Side-chain recognition between a minibinder and D,D-heptose 1,7-bisphosphate phosphatase

The target, bacterial D,D-heptose 1,7-bisphosphate phosphatase: MRRALFLDRDGVINKEVNYLHKIQDFEFIEGIFETCRFFQDRNYLLIVVTNQSGIGRNIYSEDDFRILNDWMLQQFERQGVKINKVYYSPFHPKYGVGKYLHDSWCRKPNPGMLIQARDEFNINFCKSILVGDKESDIEAGLNAGVMLNVLVRSGHIINENVTKANAIIDSILGLPNFVYTLDFID

The starting minibinder, 63 residues long: SDEEEVAELAKQFIESGYDSVDFSKVLNIADRVGKKSPIVAFIARIVFKLYQKKKEREAKEKQ

Folding the sequences together gives this model.
């Protein structure tokens, strides 16, 4: 079975910008490439799981998302990082338009994207990590059975007093040192 | 002190049979102070290993 690092995109990989869909507005968060290399070197799969309700709210298209996503993956490859898969949910249960008005199993806090990744890559969740910037990310990881669910301060404002996250760190940059402190990886 | 606080939370976690709510508090304190205190880092590693074993057993029981 494989181990995985599950990454939210907005607030973890890139600076949070509402309904980010243009390359010119995409700014990588400090330390994302080094952190990804750290885990890739230790045989973790790198998997992005992202809610993209801007698609369902007709703010940008699936093609806009695909173009940005392909560019992002290229930047990772230039840095020696292979993102193994990007899963996204375009749905929104309240503000989705047409077919996107749906409480999808794939939309976090539902675990559907994580379960799909598990089945696709034969992932051991008990040896895996999830990093997100919202409580719904943490809840998705807990619902799926991911062992270590980490909340970052680098995206949305978080309520540190009531989170179910296993830990809170300032950003993705701190993740290698944090997992080292726990002796979580070999 | 942070060391005393971590030790007390770890003791409570172990005594509750690893069902208690305060596991995340142990990890958060350990993250903040573990760089400065090897004792805190060591305690946090033990607590996490126990938690990890519990979660692995629970996952197997669901199979």
């Amino acid at each position: 079975m494989r181990r995985a690092l599950f990454l939210d995109r907005d607030g973890v990989i890139n600076k949070e910008v509402n309904y980010l869909h243009k390359i010119q507005d995409f700014e990588f968060i400090e330390g994302i490439f080094e952190t990804c290399r750290f885990f890739q070197d230790r045989n973790y799969l790198l998997i992005v799981v992202t809610n993209q309700s801007g698609i369902g709210r007709n703010i940008y298209s699936e093609d806009d998302f695909r173009i940005l996503n392909d560019w992002m993956l290229q930047q990772f490859e230039r840095q020696g990082v292979k993102i193994n898969k990007v899963y996204y949910s375009p749905f929104h249960p309240k503000y989705g338009v047409g077919k996107y008005l749906h409480d999808s199993w794939c939309r976090k806090p539902n675990p559907g994207m994580l379960i799909q990744a598990r089945d696709e890559f034969n992932i051991n969740f008990c040896k895996s990590i999830l990093v997100g910037d919202k409580e719904s990310d943490i809840e998705a990881g807990l619902n799926a059975g991911v062992m270590l669910n980490v909340l970052v301060r680098s995206g949305h404002i978080i309520n540190e007093n009531v989170t179910k996250a296993n830990a809170i760190i300032d950003s993705i940059l701190g993740l290698p040192n944090f997992v080292y402190t726990l002796d979580f990886i070999d | 002190s942070d060391e005393e606080e971590v030790a007390e939370l770890a003791k409570q976690f172990i005594e509750s049979g690893y069902d208690s709510v305060d596991f995340s508090k142990v990890l958060n304190i350990a993250d903040r102070v573990g760089k400065k205190s090897p004792i805190v880092a060591f305690i946090a590693r033990i607590v996490f290993k126990l938690y990890q074993k519990k979660k692995e057993r629970e996952a197997k029981e669901k199979q």

The site on the target combines nonpolar side chains, including Met147, Phe178, Leu182 and Phe184, with polar Asn166, acidic Asp183 and accessible backbone. The binder's second helix lies against Asn166, Ile168 and Phe178, while its third meets Cys126, Met147 and the stretch from Thr181 to Phe184. All mutations are in the binder, and every residue numbered above 63 belongs to the target.

Structures and outcomes alike come from computational prediction, and none has been checked by experiment. Each variant is made from the running best, initially the starting design, and compared with it.

1. Lys49Arg and Gln52Arg replace a lysine that hydrogen-bonds to the backbone of target Asp183 and a glutamine that rests against Met147. The variant comes out ahead in the prediction, and both mutations are carried forward. Arg49 has no steady partner, but Arg52 touches Phe184 as well as Met147, and the second helix gains contacts with Lys164, Asn166 and Ala167. Broader packing may explain the gain, though neither mutation can be credited alone.

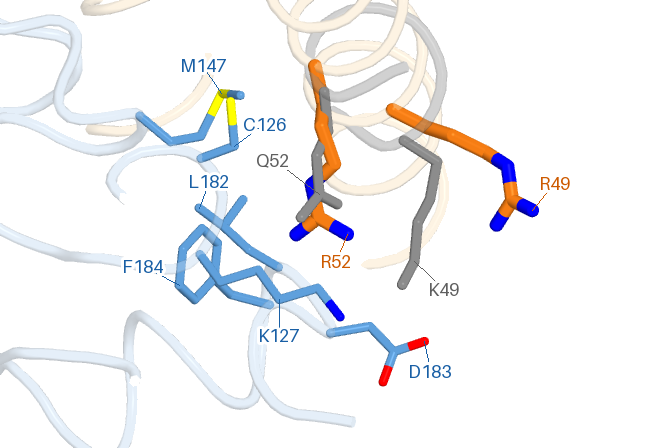
Lys49Arg and Gln52Arg near Met147, Asp183 and Phe184, with old side chains in gray, new ones in orange and target residues in blue. Each close-up shows one of several predicted models, with close polar atoms joined by dashes; some don't hold up in repeat predictions, and the text doesn't count them.

2. Arg45Phe and Phe48Leu alter the third helix. Arg45 bonds to the backbone of target Thr181 and lies along Thr181 to Asp183, while Phe48 touches Leu182 and Phe184. The calculation strongly disfavors the pair. No reliable binding arrangement emerges, perhaps because a hydrogen-bond donor and a fitted aromatic ring are removed together.

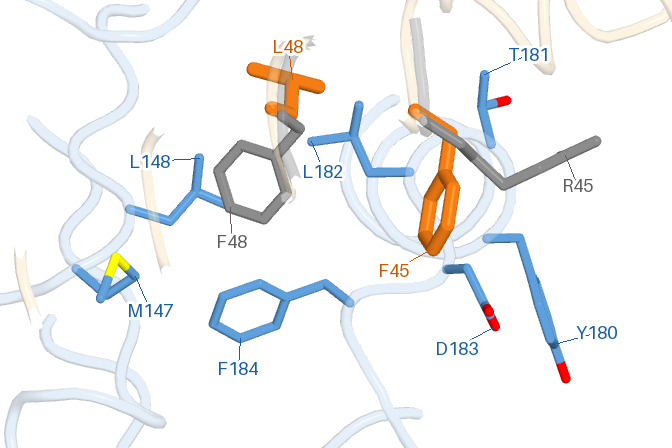
Arg45Phe and Phe48Leu, laid onto the earlier design's pose beside target Thr181, Leu182 and Phe184.

3. Asp31Ala trims an acidic side chain lying against target Phe178. Predicted binding is much stronger, and this becomes the running best. Ala31 still touches the ring. Binder Ser24 and Arg45 gain hydrogen bonds to the backbone of Ala165 and Tyr180, respectively, while some other contacts lapse. The likely benefit is that a carboxylate no longer has to shed water against a nonpolar surface.

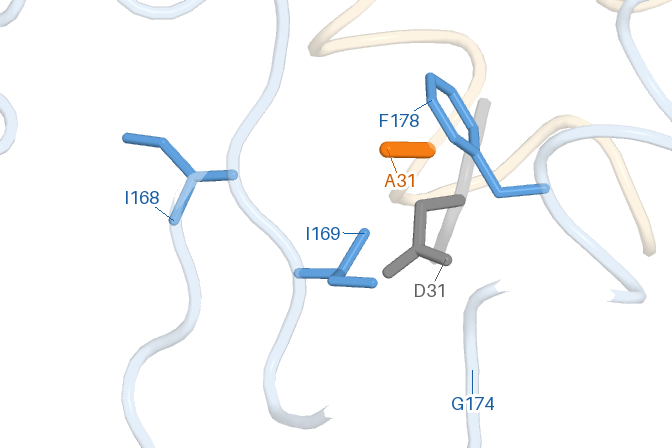
Asp31Ala beside target Ile168, Ile169 and Phe178.

4. Phe48Ile puts a branched aliphatic chain in place of the ring that now spans target Met147 and Phe184. The variant falls far behind in the prediction. Ile48 reaches only Phe184, and the second helix loses backbone bonds to Ala165 and Ile168, although new polar contacts form. Hydrophobicity without the ring's reach seems insufficient.

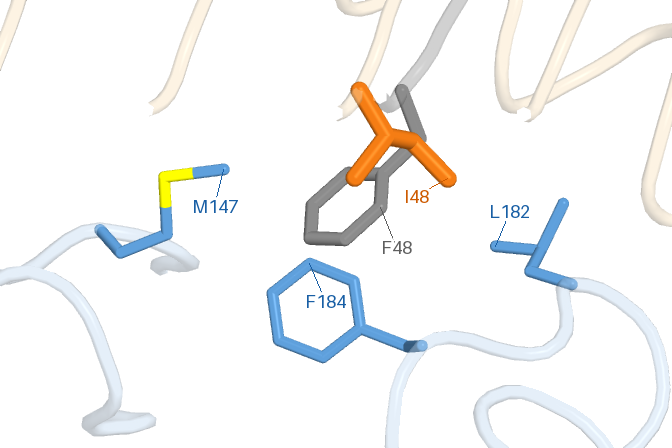
Phe48Ile with target Met147, Leu182 and Phe184.

5. Phe48Tyr adds a hydroxyl to the same ring, and Glu56His replaces a glutamate touching target Cys126. Predicted binding is much weaker. Tyr48 keeps the ring's partners, but His56 makes no lasting contact, and binder Arg45 and Arg52 lose their bonds to the backbone of Tyr180 and Phe184. Either a poorly accommodated hydroxyl or the loss of the glutamate could be responsible.

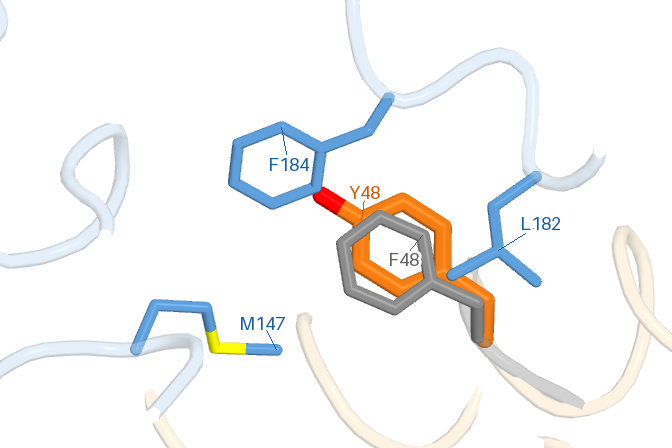
Phe48Tyr beside target Met147, Leu182 and Phe184.

6. Ser24Asn lengthens a polar residue that bonds to the backbone of target Ala165 and leans on Asn166. The calculation favors the mutation, which joins the running best. Asn24 preserves those contacts and adds a hydrogen bond to Asn166, while binder Asn28 settles against Ala167. An amide, with separate donor and acceptor groups, probably bridges this loop better than a short hydroxyl.

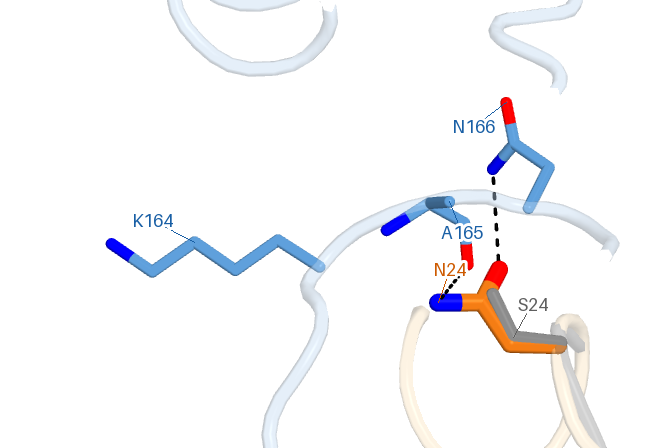
Ser24Asn next to target Lys164, Ala165 and Asn166.

7. Ala31Glu exchanges the methyl group against target Phe178 for a longer, acidic chain. This variant comes out far behind in the prediction. Glu31 touches Ile169 as well as Phe178, but binder Asn28 loses its hold on Ala167 and the Ile168 backbone. Together with the earlier aspartate, this suggests that the patch accommodates acids poorly, whether through charge or bulk.

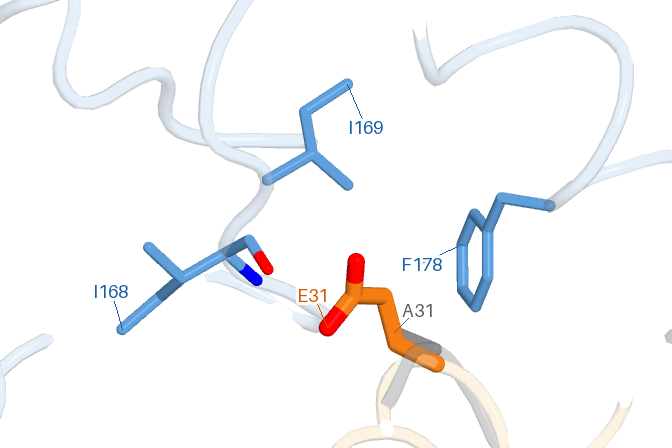
Ala31Glu with target Ile168, Ile169 and Phe178.

8. Leu27Met is paired with Arg52Glu. Leu27 contacts target Asn166, Phe178 and Leu182, while Arg52 touches Met147, bonds to the Phe184 backbone and forms a salt bridge with Asp186. Predicted binding is essentially unchanged, so the running best stands. Met27 retains only Leu182, whereas Glu52 keeps Met147 and joins binder Glu56 in pairing with target Lys127. The new salt bridges may offset what is lost.

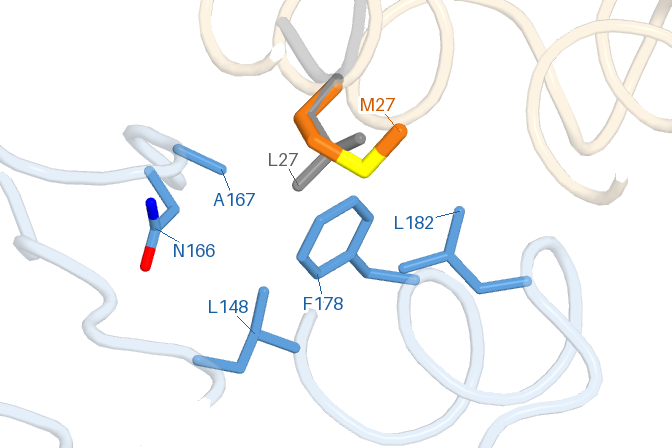
Leu27Met near target Asn166, Phe178 and Leu182.

9. Ala41Gln enlarges a residue that only grazes target Thr181. The variant is disfavored by the calculation. Gln41 now rests against Thr181 and nothing else changes, so the contacts do not explain the decline.

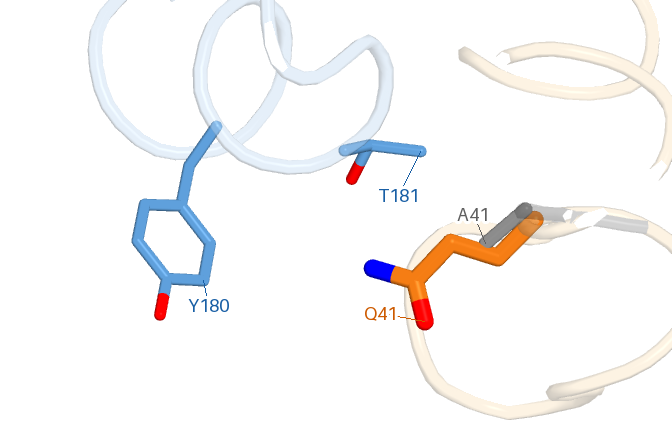
Ala41Gln beside target Tyr180 and Thr181.

10. Leu27Tyr and Arg45Asn replace the leucine on target Asn166, Phe178 and Leu182 and the arginine bonded to the backbone of Tyr180 and Thr181. Predicted binding weakens greatly. Tyr27 trades Asn166 for Ala167 and Thr181, Asn45 finds no stable partner, and binder Asn28 disengages from Ala167 and Ile168. Asparagine is probably too short to stand in for arginine, and tyrosine may displace the second helix.

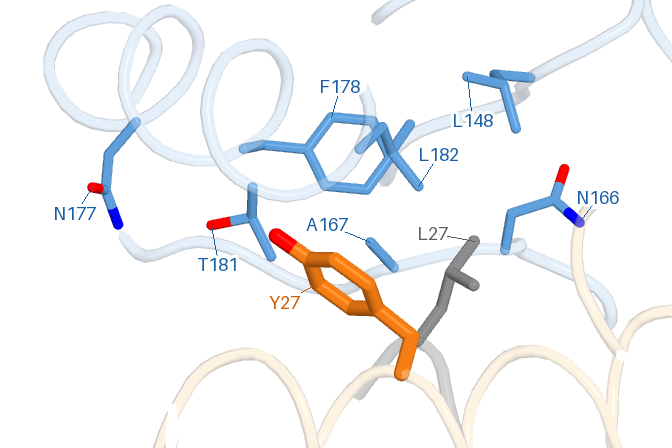
Leu27Tyr among target Ala167, Phe178, Thr181 and Leu182.

11. Leu27Met changes the same leucine, this time with Glu56Leu at the contact with target Cys126. The pair is strongly disfavored by the calculation. Met27 again keeps only Leu182, and Leu56 stays on Cys126, but binder Asn28, Arg45 and Tyr51 lose contact with Ala167, Tyr180 and Met147, respectively. The contrast with variant 8 hints that Glu56 matters, although Arg52Glu may have masked a cost of methionine there.

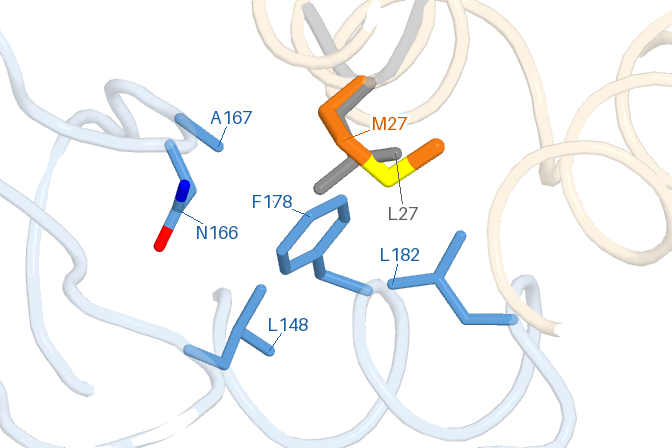
Leu27Met with target Asn166, Ala167, Phe178 and Leu182.

12. Phe48Lys and Tyr51Trp change aromatic residues that both touch target Met147, with Phe48 also meeting Phe184. The variant lands far behind in the prediction. It cannot be placed on the target with confidence. A charge on this nonpolar patch is a plausible cause, though the larger tryptophan could contribute.

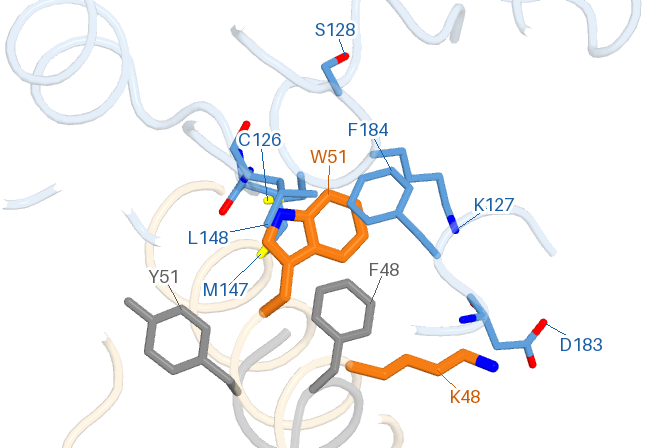
Phe48Lys and Tyr51Trp, laid onto the earlier design's pose near target Met147 and Phe184.

13. Arg45Tyr alone replaces the arginine that runs along target Tyr180 to Asp183. Predicted binding is weaker. Tyr45 touches only Asp183 and makes no backbone bonds. Binder Arg49 also loses the salt bridge to Asp183 that it has in the running best, and Arg52 its bond to Phe184. A rigid phenol apparently cannot reproduce arginine's flexible reach and hydrogen-bond donors.

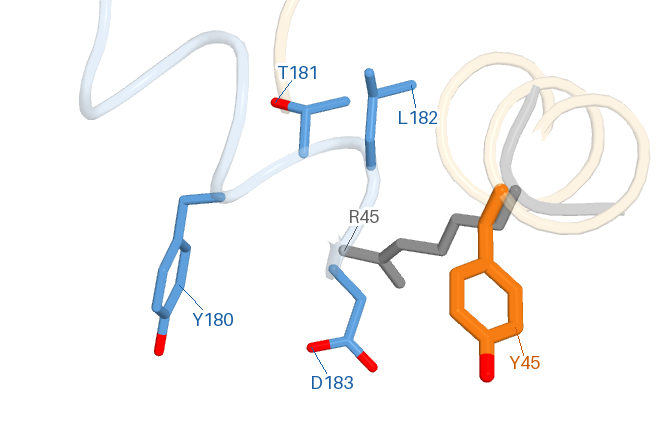
Arg45Tyr alongside target Tyr180, Thr181, Leu182 and Asp183.

14. Leu27Phe, at the contact with target Asn166, Phe178 and Leu182, is combined with Arg45Tyr at the backbone-binding arginine. The calculation disfavors this variant by a wide margin. Phe27 keeps leucine's partners, but the losses seen with Tyr45 recur, and binder Phe23 leaves Asn166. Since the decline exceeds that of Arg45Tyr alone, the ring at position 27 probably adds a cost through crowding.

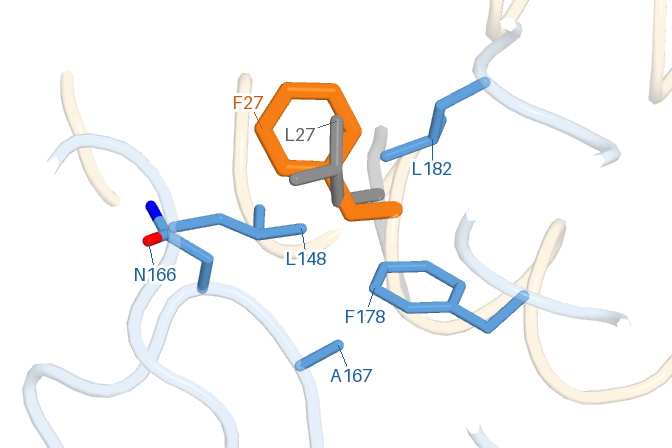
Leu27Phe beside target Asn166, Phe178 and Leu182.

15. Leu27Asn and Phe48Tyr add polarity where the binder meets target Phe178 and Leu182 on one side and Met147 and Phe184 on the other. Predicted binding is far weaker. The complex has no dependable geometry, plausibly because polar groups are costly to bury on these patches.

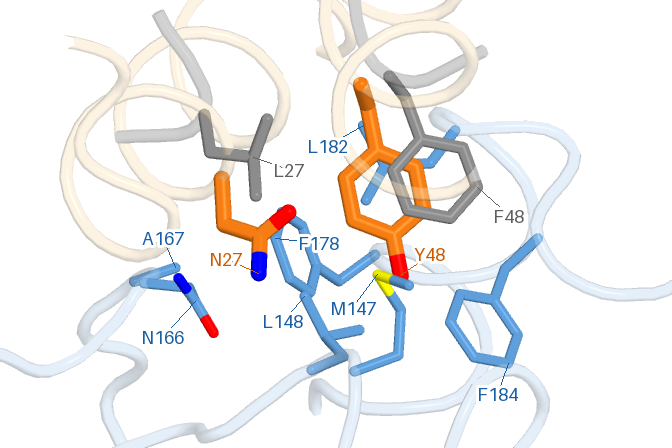
Leu27Asn and Phe48Tyr, laid onto the earlier design's pose near target Met147, Phe178, Leu182 and Phe184.

16. Arg49Pro replaces the arginine paired with target Asp183. The variant comes out far behind in the prediction, and its placement is uncertain. Proline cannot form the salt bridge and lacks the backbone NH that a helix needs, so it likely distorts the third helix beside Phe48.

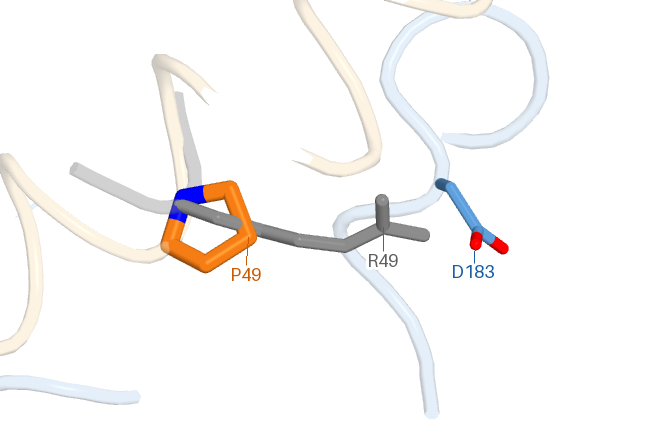
Arg49Pro near target Asp183.

The overall best is variant 6, which carries Ser24Asn, Asp31Ala, Lys49Arg and Gln52Arg. It has a confidently modelled interface and comes out far ahead of the starting design in the prediction.

Its sequence: SDEEEVAELAKQFIESGYDSVDFNKVLNIAARVGKKSPIVAFIARIVFRLYRKKKEREAKEKQ

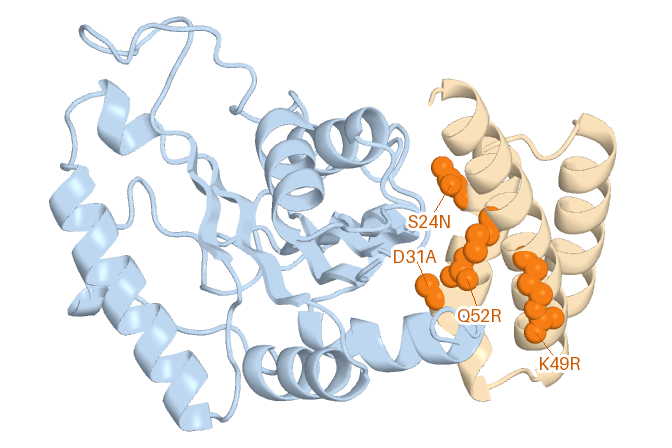
The final complex, with the target in pale blue, the binder in pale orange and side chains that differ from the start as orange spheres.

Against this target, the predictions favor well-fitted nonpolar side chains flanked by hydrogen bonds to the target's backbone. On the binder's second helix, that means leucine at 27 against Phe178 and Leu182, and small, uncharged alanine at 31 against Phe178. Asparagines at 24 and 28 engage the stretch from Ala165 to Ile168.

On the third helix, they favor arginine at 45 for the backbone of Tyr180 and Thr181, and phenylalanine at 48 across Met147 and Phe184. Arginines at 49 and 52 complement Asp183 and Asp186, although glutamate at 52, tried only alongside Leu27Met, appears able to use Lys127 instead. Glu56 seems worth keeping, on the evidence of paired mutations only.

The predictions disfavor acids at 31, glutamine at 41, tyrosine at 45, isoleucine at 48 and proline at 49. Combinations that put aromatic residues at 27, or polar ones at 27 or 48, also fare poorly. Touching more of the target is not enough, as Glu31 and Gln41 both add contact yet weaken predicted binding.